# Designing a minibinder against cytosine deaminase

The target is cytosine deaminase from Halogeometricum. Its site spans a glutamate-rich helix near the N terminus and a neighboring strand.

Target sequence: MSDLDSLDHERYVEEAIALAREAGARGDGPYGSLLVVDDAVVMEETNRERTEDDLALHPELTVARRMARELAPEERERAVLYTSTEPCPMCSGGLSISNLGAVVYSVSGARAAEEFGGSEGVPCGEVFERRGRDVDVVGPVLEAEGLAVHREFRDGD

The starting design, a helical minibinder of 77 residues: VRFTDEELRLLDALLELQEARRREGSGRGARQNENVYRRLERIREIASNPGEYSPREVEAARYRLAIFIRRFRDELV

Predicted starting complex, target first:
Amino acid sequence: MSDLDSLDHERYVEEAIALAREAGARGDGPYGSLLVVDDAVVMEETNRERTEDDLALHPELTVARRMARELAPEERERAVLYTSTEPCPMCSGGLSISNLGAVVYSVSGARAAEEFGGSEGVPCGEVFERRGRDVDVVGPVLEAEGLAVHREFRDGD
Amino acid sequence: VRFTDEELRLLDALLELQEARRREGSGRGARQNENVYRRLERIREIASNPGEYSPREVEAARYRLAIFIRRFRDELV
């Protein structure tokens, strides 16, 4: 079991937000994620949905698939996903299958929908709970900074 | 938009620091050090090729560099 409260959530979320900016600058959706195991970043992913023409290429789902291939089960249980925006239902499903320990996000689905429109979707914690998974969910973290990336790439188009 | 002279100096210092850590590193933290080094090399690629990257790509790289500078500030002096 990871010691979630001992991790510097703001540091890692800031890195996820930087990944989101990278994706947005490339012409993809402004979403980024990283995976921490034992207080070390072991994976980073960005949205590649548009540039690779694949609706499934959300960073959270890519991380979930990599966890299944690259980490032992006990490492997955200690893994913490840091992500710029709360995982959508698709990604939450994949993350629940990976059996990771926690998700920490900057901008919730509800907050994004409130400001930018669209569906808030299903909160990731509800997906985890209904699948009987013990996944801790922490958020929002650095919400203003996370929102700024979304605003930049909506206005810059 | 371009990297400032100070940003380029700090980027070079960060790359030197991370290269030294790679040469000295074993086991513990090696995966994290390699990830940081790879990202700094990407930033250097963007900084070294003005005009080949959009202003937005340059700004994203500068944003990422600022994060690394803050993270490693005590080690850069």
């Amino acid at each position: 079991m990871s010691d979630l409260d001992s991790l510097d959530h703001e540091r890692y979320v800031e890195e996820a937000i930087a990944l989101a900016r990278e994706a947005g600058a490339r012409g993809d959706g402004p979403y980024g994620s990283l995976l921490v195991v034992d207080d070390a970043v072991v994976m980073e992913e960005t949205n590649r949905e548009r540039t690779e023409d694949d609706l499934a290429l959300h960073p959270e789902l890519t991380v979930a698939r990599r966890m299944a291939r690259e980490l032992a089960p006990e490492e997955r249980e200690r893994a913490v996903l840091y992500t710029s925006t709360e995982p959508c239902p698709m990604c939450s499903g994949g993350l629940s299958i990976s059996n990771l320990g926690a998700v920490v996000y900057s901008v919730s689905g509800a907050r994004a929908a409130e400001e930018f429109g669209g569906s808030e979707g299903v909160p990731c914690g509800e997906v985890f709970e209904r699948r009987g998974r013990d996944v801790d969910v922490v958020g929002p973290v650095l919400e203003a900074e996370g929102l700024a990336v979304h605003r930049e790439f909506r206005d810059g188009d | 938009v371009r990297f400032t002279d100070e940003e380029l100096r700090l980027l070079d210092a960060l790359l030197e620091l991370q290269e030294a850590r790679r040469r000295e590193g074993s086991g513990r933290g090696a995966r994290q050090n390699e990830n940081v080094y790879r990202r700094l090399e990407r930033i250097r690629e963007i900084a070294s090729n003005p005009g080949e990257y959009s202003p937005r790509e340059v700004e994203a790289a500068r944003y990422r560099l600022a994060i690394f500078i803050r993270r490693f500030r005590d080690e850069l002096v």

All structures and binding effects described here are computed, not measured. Each trial edits the parent sequence, meaning the best design so far.

## Contacts along the target's helix and strand

Trial 1 makes R56A in binder helix 3, where Arg56 rests against target Ala25, Phe153 and Gly156 and hydrogen-bonds to the backbone of Glu152. With this edit, the binder is predicted to hold the target about as before. Ala56 keeps only the Ala25 contact, while binder Arg31 leaves target Val42 and binder Arg64 loses its salt bridge to target Glu22. The long side chain appears dispensable, but the edit is not kept.

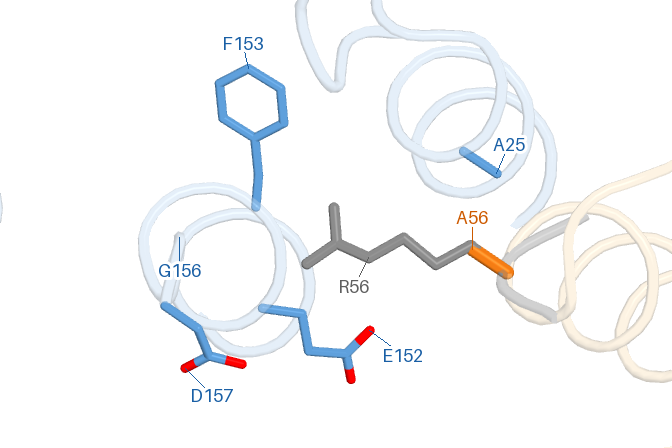
R56A near target Ala25, Glu152 and Phe153, with the old side chain gray, the new one orange and target residues blue. Only one of the repeated predictions is pictured each time, with dashes for its possible hydrogen bonds; only those that persist from model to model count as bonds in the text.

Trial 2 combines R39Y, E57L and A60F. Binder Arg39 forms a salt bridge with target Glu44, Glu57 touches target Ala25, and Ala60 lies against target Arg21 and Glu22. Swap these in and the modelled binder ends up far weaker, with no reliable placement. Phenylalanine may crowd the target helix, though no edit is tested alone.

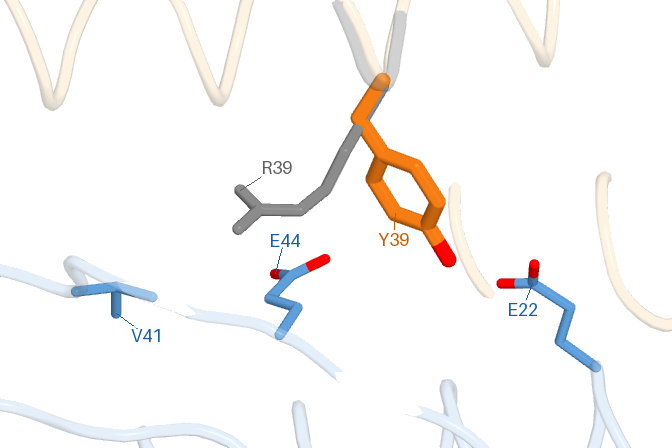
R39Y overlaid on the parent's pose, near target Glu22, Val41 and Glu44.

Trial 3 makes R31Q, Q32W and Y63L. In binder helix 2, Arg31 touches target Val42, while Gln32 meets target Ala40 and hydrogen-bonds to the Val41 backbone. Binder Tyr63 lies on target Ala18 and Arg21. Affinity is estimated to be lower than that of the parent sequence. The bound arrangement is uncertain, and losing the backbone hydrogen bond is just one possible cause.

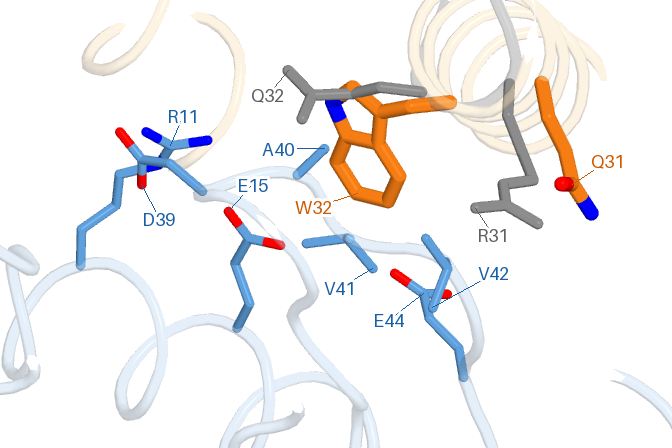
Q32W and R31Q overlaid on the parent's pose, near target Ala40, Val41 and Val42.

Trial 4 replaces three binder arginines through R39N, R64Y and R71K. Arg39 pairs with target Glu44, Arg64 with target Glu22 and Glu44, and Arg71 with target Glu15, close to the target's like-charged Arg11. The predicted effect is strongly unfavorable, and no clear binding mode emerges. Removing two positive charges opposite an acidic surface plausibly contributes.

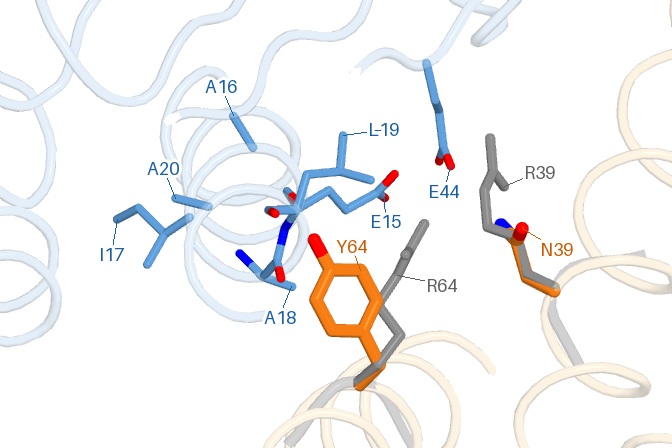
R64Y and R39N overlaid on the parent's pose, near target Ala18, Leu19 and Glu44.

Trial 5 makes R56E, changing the binder arginine beside target Ala25, Glu152 and Phe153. The variant is computed to fall far behind the parent sequence and cannot be placed reliably. Since alanine is tolerated here, the likely problem is the added negative charge near target Glu152 and Asp157. Removing a charge and reversing it are different tests.

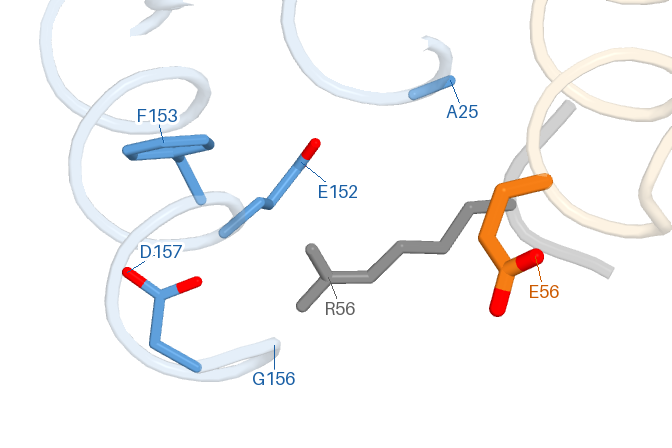
R56E beside target Ala25, Glu152 and Asp157.

Trial 6 makes I67Q, where binder Ile67 leans on target Glu14. The edit is predicted to be very unfavorable for binding, leaving the new contacts unresolved. Even glutamate has a nonpolar stem, and isoleucine probably covers this part of the helix better than polar glutamine can.

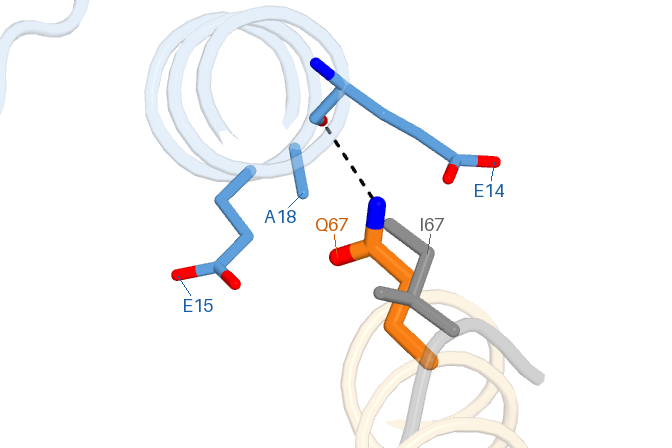
I67Q beside target Glu14, Glu15 and Ala18.

Trial 7 makes R39H, replacing the helix 2 arginine that pairs with target Glu44. With this edit, the binder is expected to bind much more tightly. His39 hydrogen-bonds to Glu44, and binder Arg38 takes over the salt bridge. Binder Tyr63 gains a hydrogen bond to target Glu145 and binder Arg64 reaches target Ala18, although binder Arg31 leaves target Val42. The shorter histidine may let two side chains share one carboxylate. R39H joins the parent sequence.

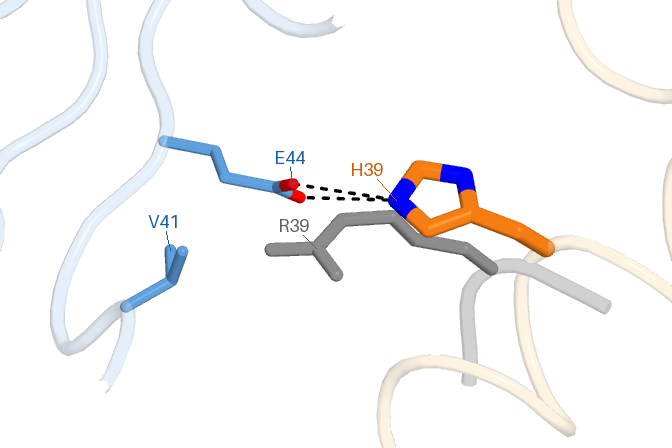
R39H beside target Val41 and Glu44.

## The contact faces of binder helices 2 and 3

Trial 8 combines E57H, Y63H and R71M. Binder Glu57 grazes target Ala25, Tyr63 contacts target Ile17, Ala18, Arg21 and Glu145, and Arg71 pairs with target Glu15. These swaps yield a far weaker binder in the prediction, without a trustworthy pose. Methionine cannot keep the Glu15 salt bridge, which may be part of the cost.

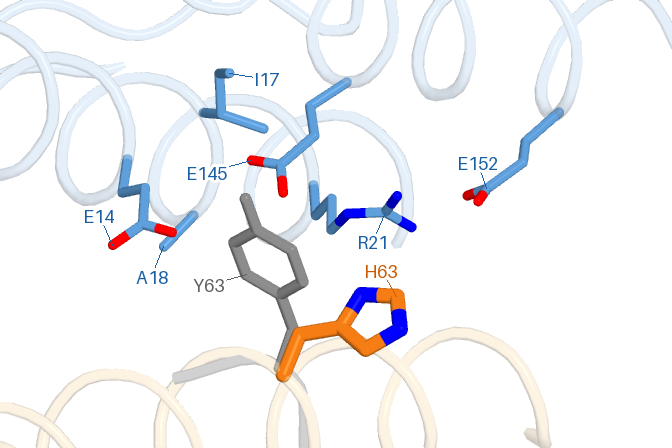
Y63H overlaid on the parent's pose, near target Ile17, Ala18, Arg21 and Glu145.

Trial 9 makes R56W, E57F and R70H. Binder Arg56 and Glu57 lie by target Ala25, and Arg70 forms a salt bridge with target Glu14. Estimated affinity is far below that of the parent sequence, and the geometry is unresolved. Either the added aromatic bulk or weaker pairing with Glu14 could be responsible.

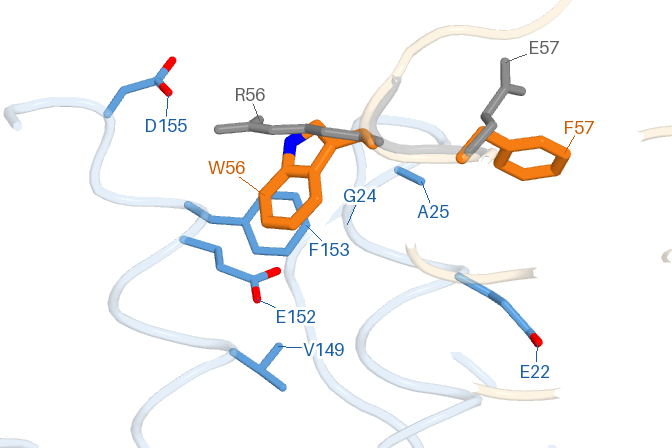
R56W and E57F overlaid on the parent's pose, near target Ala25, Glu152 and Phe153.

Trial 10 makes Q32E, A60V and R70D. Binder Gln32 bonds to the backbone of target Val41, Ala60 faces target Arg21 and Glu22, and Arg70 pairs with target Glu14. The computed effect on binding is highly unfavorable. No dependable complex results, but two new carboxylates would plausibly be repelled by this acidic site.

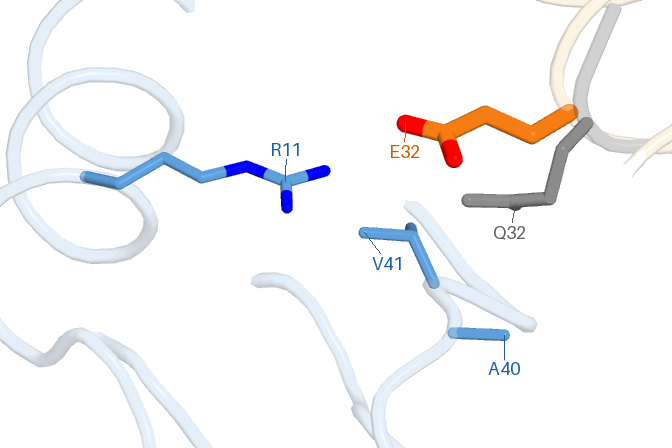
Q32E overlaid on the parent's pose, near target Arg11, Ala40 and Val41.

Trial 11 combines Q32W, A60E and R64Q. Binder Gln32 and Ala60 have the contacts just described, while Arg64 touches target Ala18 and pairs with Glu22. The variant is predicted to underperform the parent sequence by a wide margin, with no settled placement. Target Glu22 would lose a positive partner and gain a negative neighbor, though the tryptophan may also matter.

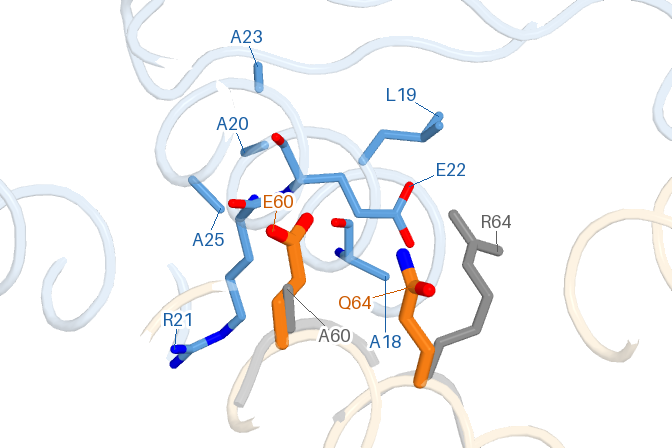
R64Q and A60E overlaid on the parent's pose, near target Ala18, Arg21 and Glu22.

Trial 12 makes N35L, Y63I and F68Y. Binder Asn35 only brushes target Glu44, Tyr63 lies on the target helix and bonds to Glu145, and Phe68 has no steady target contact. Together the edits are predicted to favor binding. The pose shifts: Leu35 spreads over target Val41, Val42, Met43 and Glu44, Ile63 meets target Arg21 and Glu22, and Tyr68 hydrogen-bonds to target Glu44.

Elsewhere, binder Arg31 regains target Val42 and pairs with Glu75, binder Arg56 moves from target Ala25 to Arg26, and binder Arg38 and His39 give up their bonds to Glu44. Nonpolar cover on the strand and the new hydroxyl may outweigh the losses, but no single edit can take the credit. All three join the parent sequence.

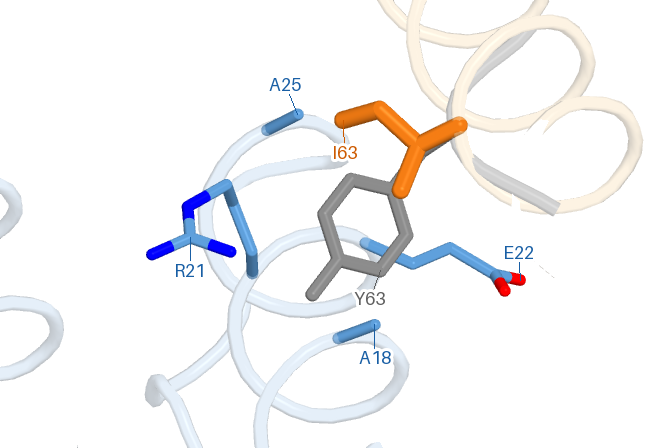
Y63I with the old binder overlaid on the new pose, near target Ala18, Arg21 and Glu22.

## The rim and center of the interface

Trial 13 repeats R56A, now that binder Arg56 rests on target Arg26. With alanine in place, the binder is expected to bind about as before. Ala56 only skims target Ala25 and Arg26, again suggesting that the arginine adds little. The parent sequence stays unchanged.

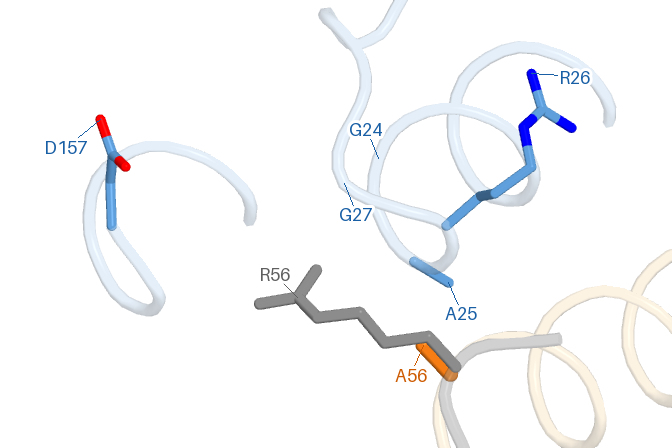
R56A beside target Ala25 and Arg26.

Trial 14 combines L35S, R56E and R71A. Binder Leu35 covers the target strand, Arg56 touches target Arg26, and Arg71 now bridges target Glu15 and Glu44 while touching Val41. Swap these in and the modelled binder becomes far weaker, with no convincing pose. Lost packing, lost salt bridges and the charge reversal seen in trial 5 could all contribute.

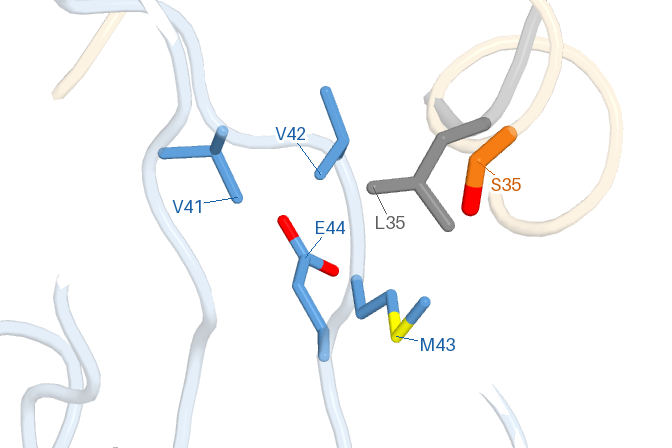
L35S overlaid on the parent's pose, near target Val41, Val42, Met43 and Glu44.

Trial 15 makes R28K in a binder loop, where Arg28 lightly contacts target Asp38 and Ala40. Affinity is estimated to be close to that of the parent sequence. Lys28 just reaches Ala40, and a swap that preserves charge at the rim probably disturbs little. The edit is not kept.

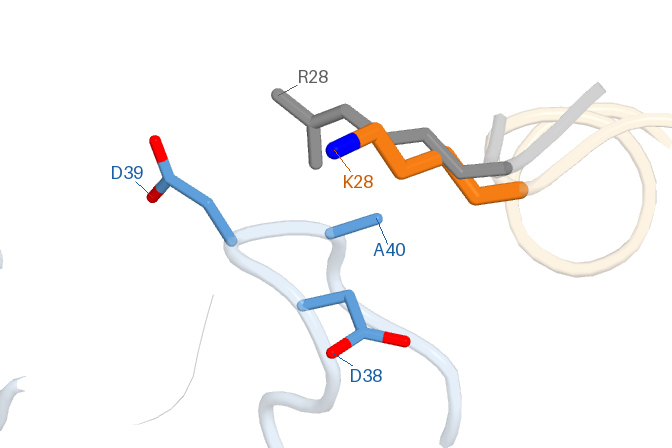
R28K beside target Asp38, Asp39 and Ala40.

Trial 16 makes A60R, where binder Ala60 sits just within reach of target Glu22, Ala25 and Arg26. The predicted effect is strongly unfavorable, and the new contacts cannot be assigned. Although arginine might pair with Glu22, it may be too large for the gap or be repelled by Arg26.

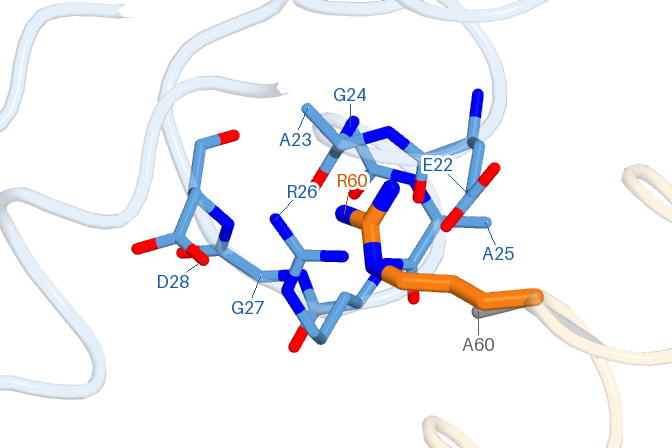
A60R overlaid on the parent's pose, near target Glu22, Ala25 and Arg26.

## The whole interface

The best design comes from trial 12 and carries N35L, R39H, Y63I and F68Y. It is predicted to bind far better than the start, through a confidently modelled interface.

Final sequence: VRFTDEELRLLDALLELQEARRREGSGRGARQNELVYRHLERIREIASNPGEYSPREVEAARIRLAIYIRRFRDELV

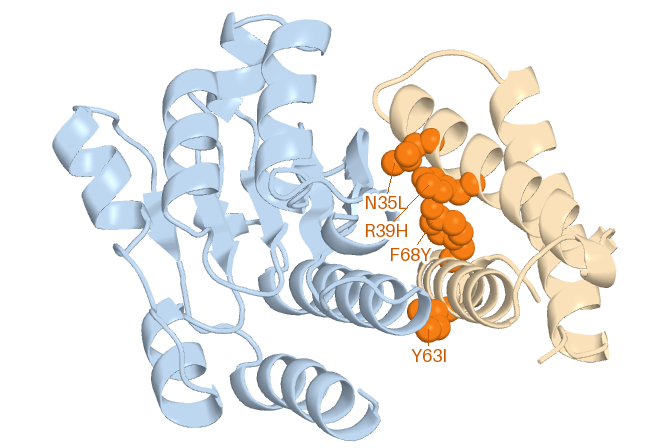
The final complex, with the target pale blue, the binder pale orange and side chains that differ from the start as orange spheres.

The predictions favor positive charge facing the target's glutamates: binder Arg64 with Glu22 and Glu44, Arg70 with Glu14, Arg71 with Glu15 and Glu44, and Arg31 with Glu75. They also favor aliphatic side chains, with binder Leu35 on the target strand and Ile63 and Ile67 on the target helix. Binder Gln32 and Tyr68 supply hydrogen bonds to the target's Val41 backbone and Glu44, respectively. Most of these preferences rest on contacts and combined edits. Ile67 and His39 have support from single edits, although the histidine's hydrogen bond is absent from the final pose.

The predictions argue against glutamine at binder position 67, glutamate at 56, where alanine is tolerated, and stripping away the arginines that pair with the target's helix. They also favor keeping position 60 small, since every variant that enlarges it fares far worse.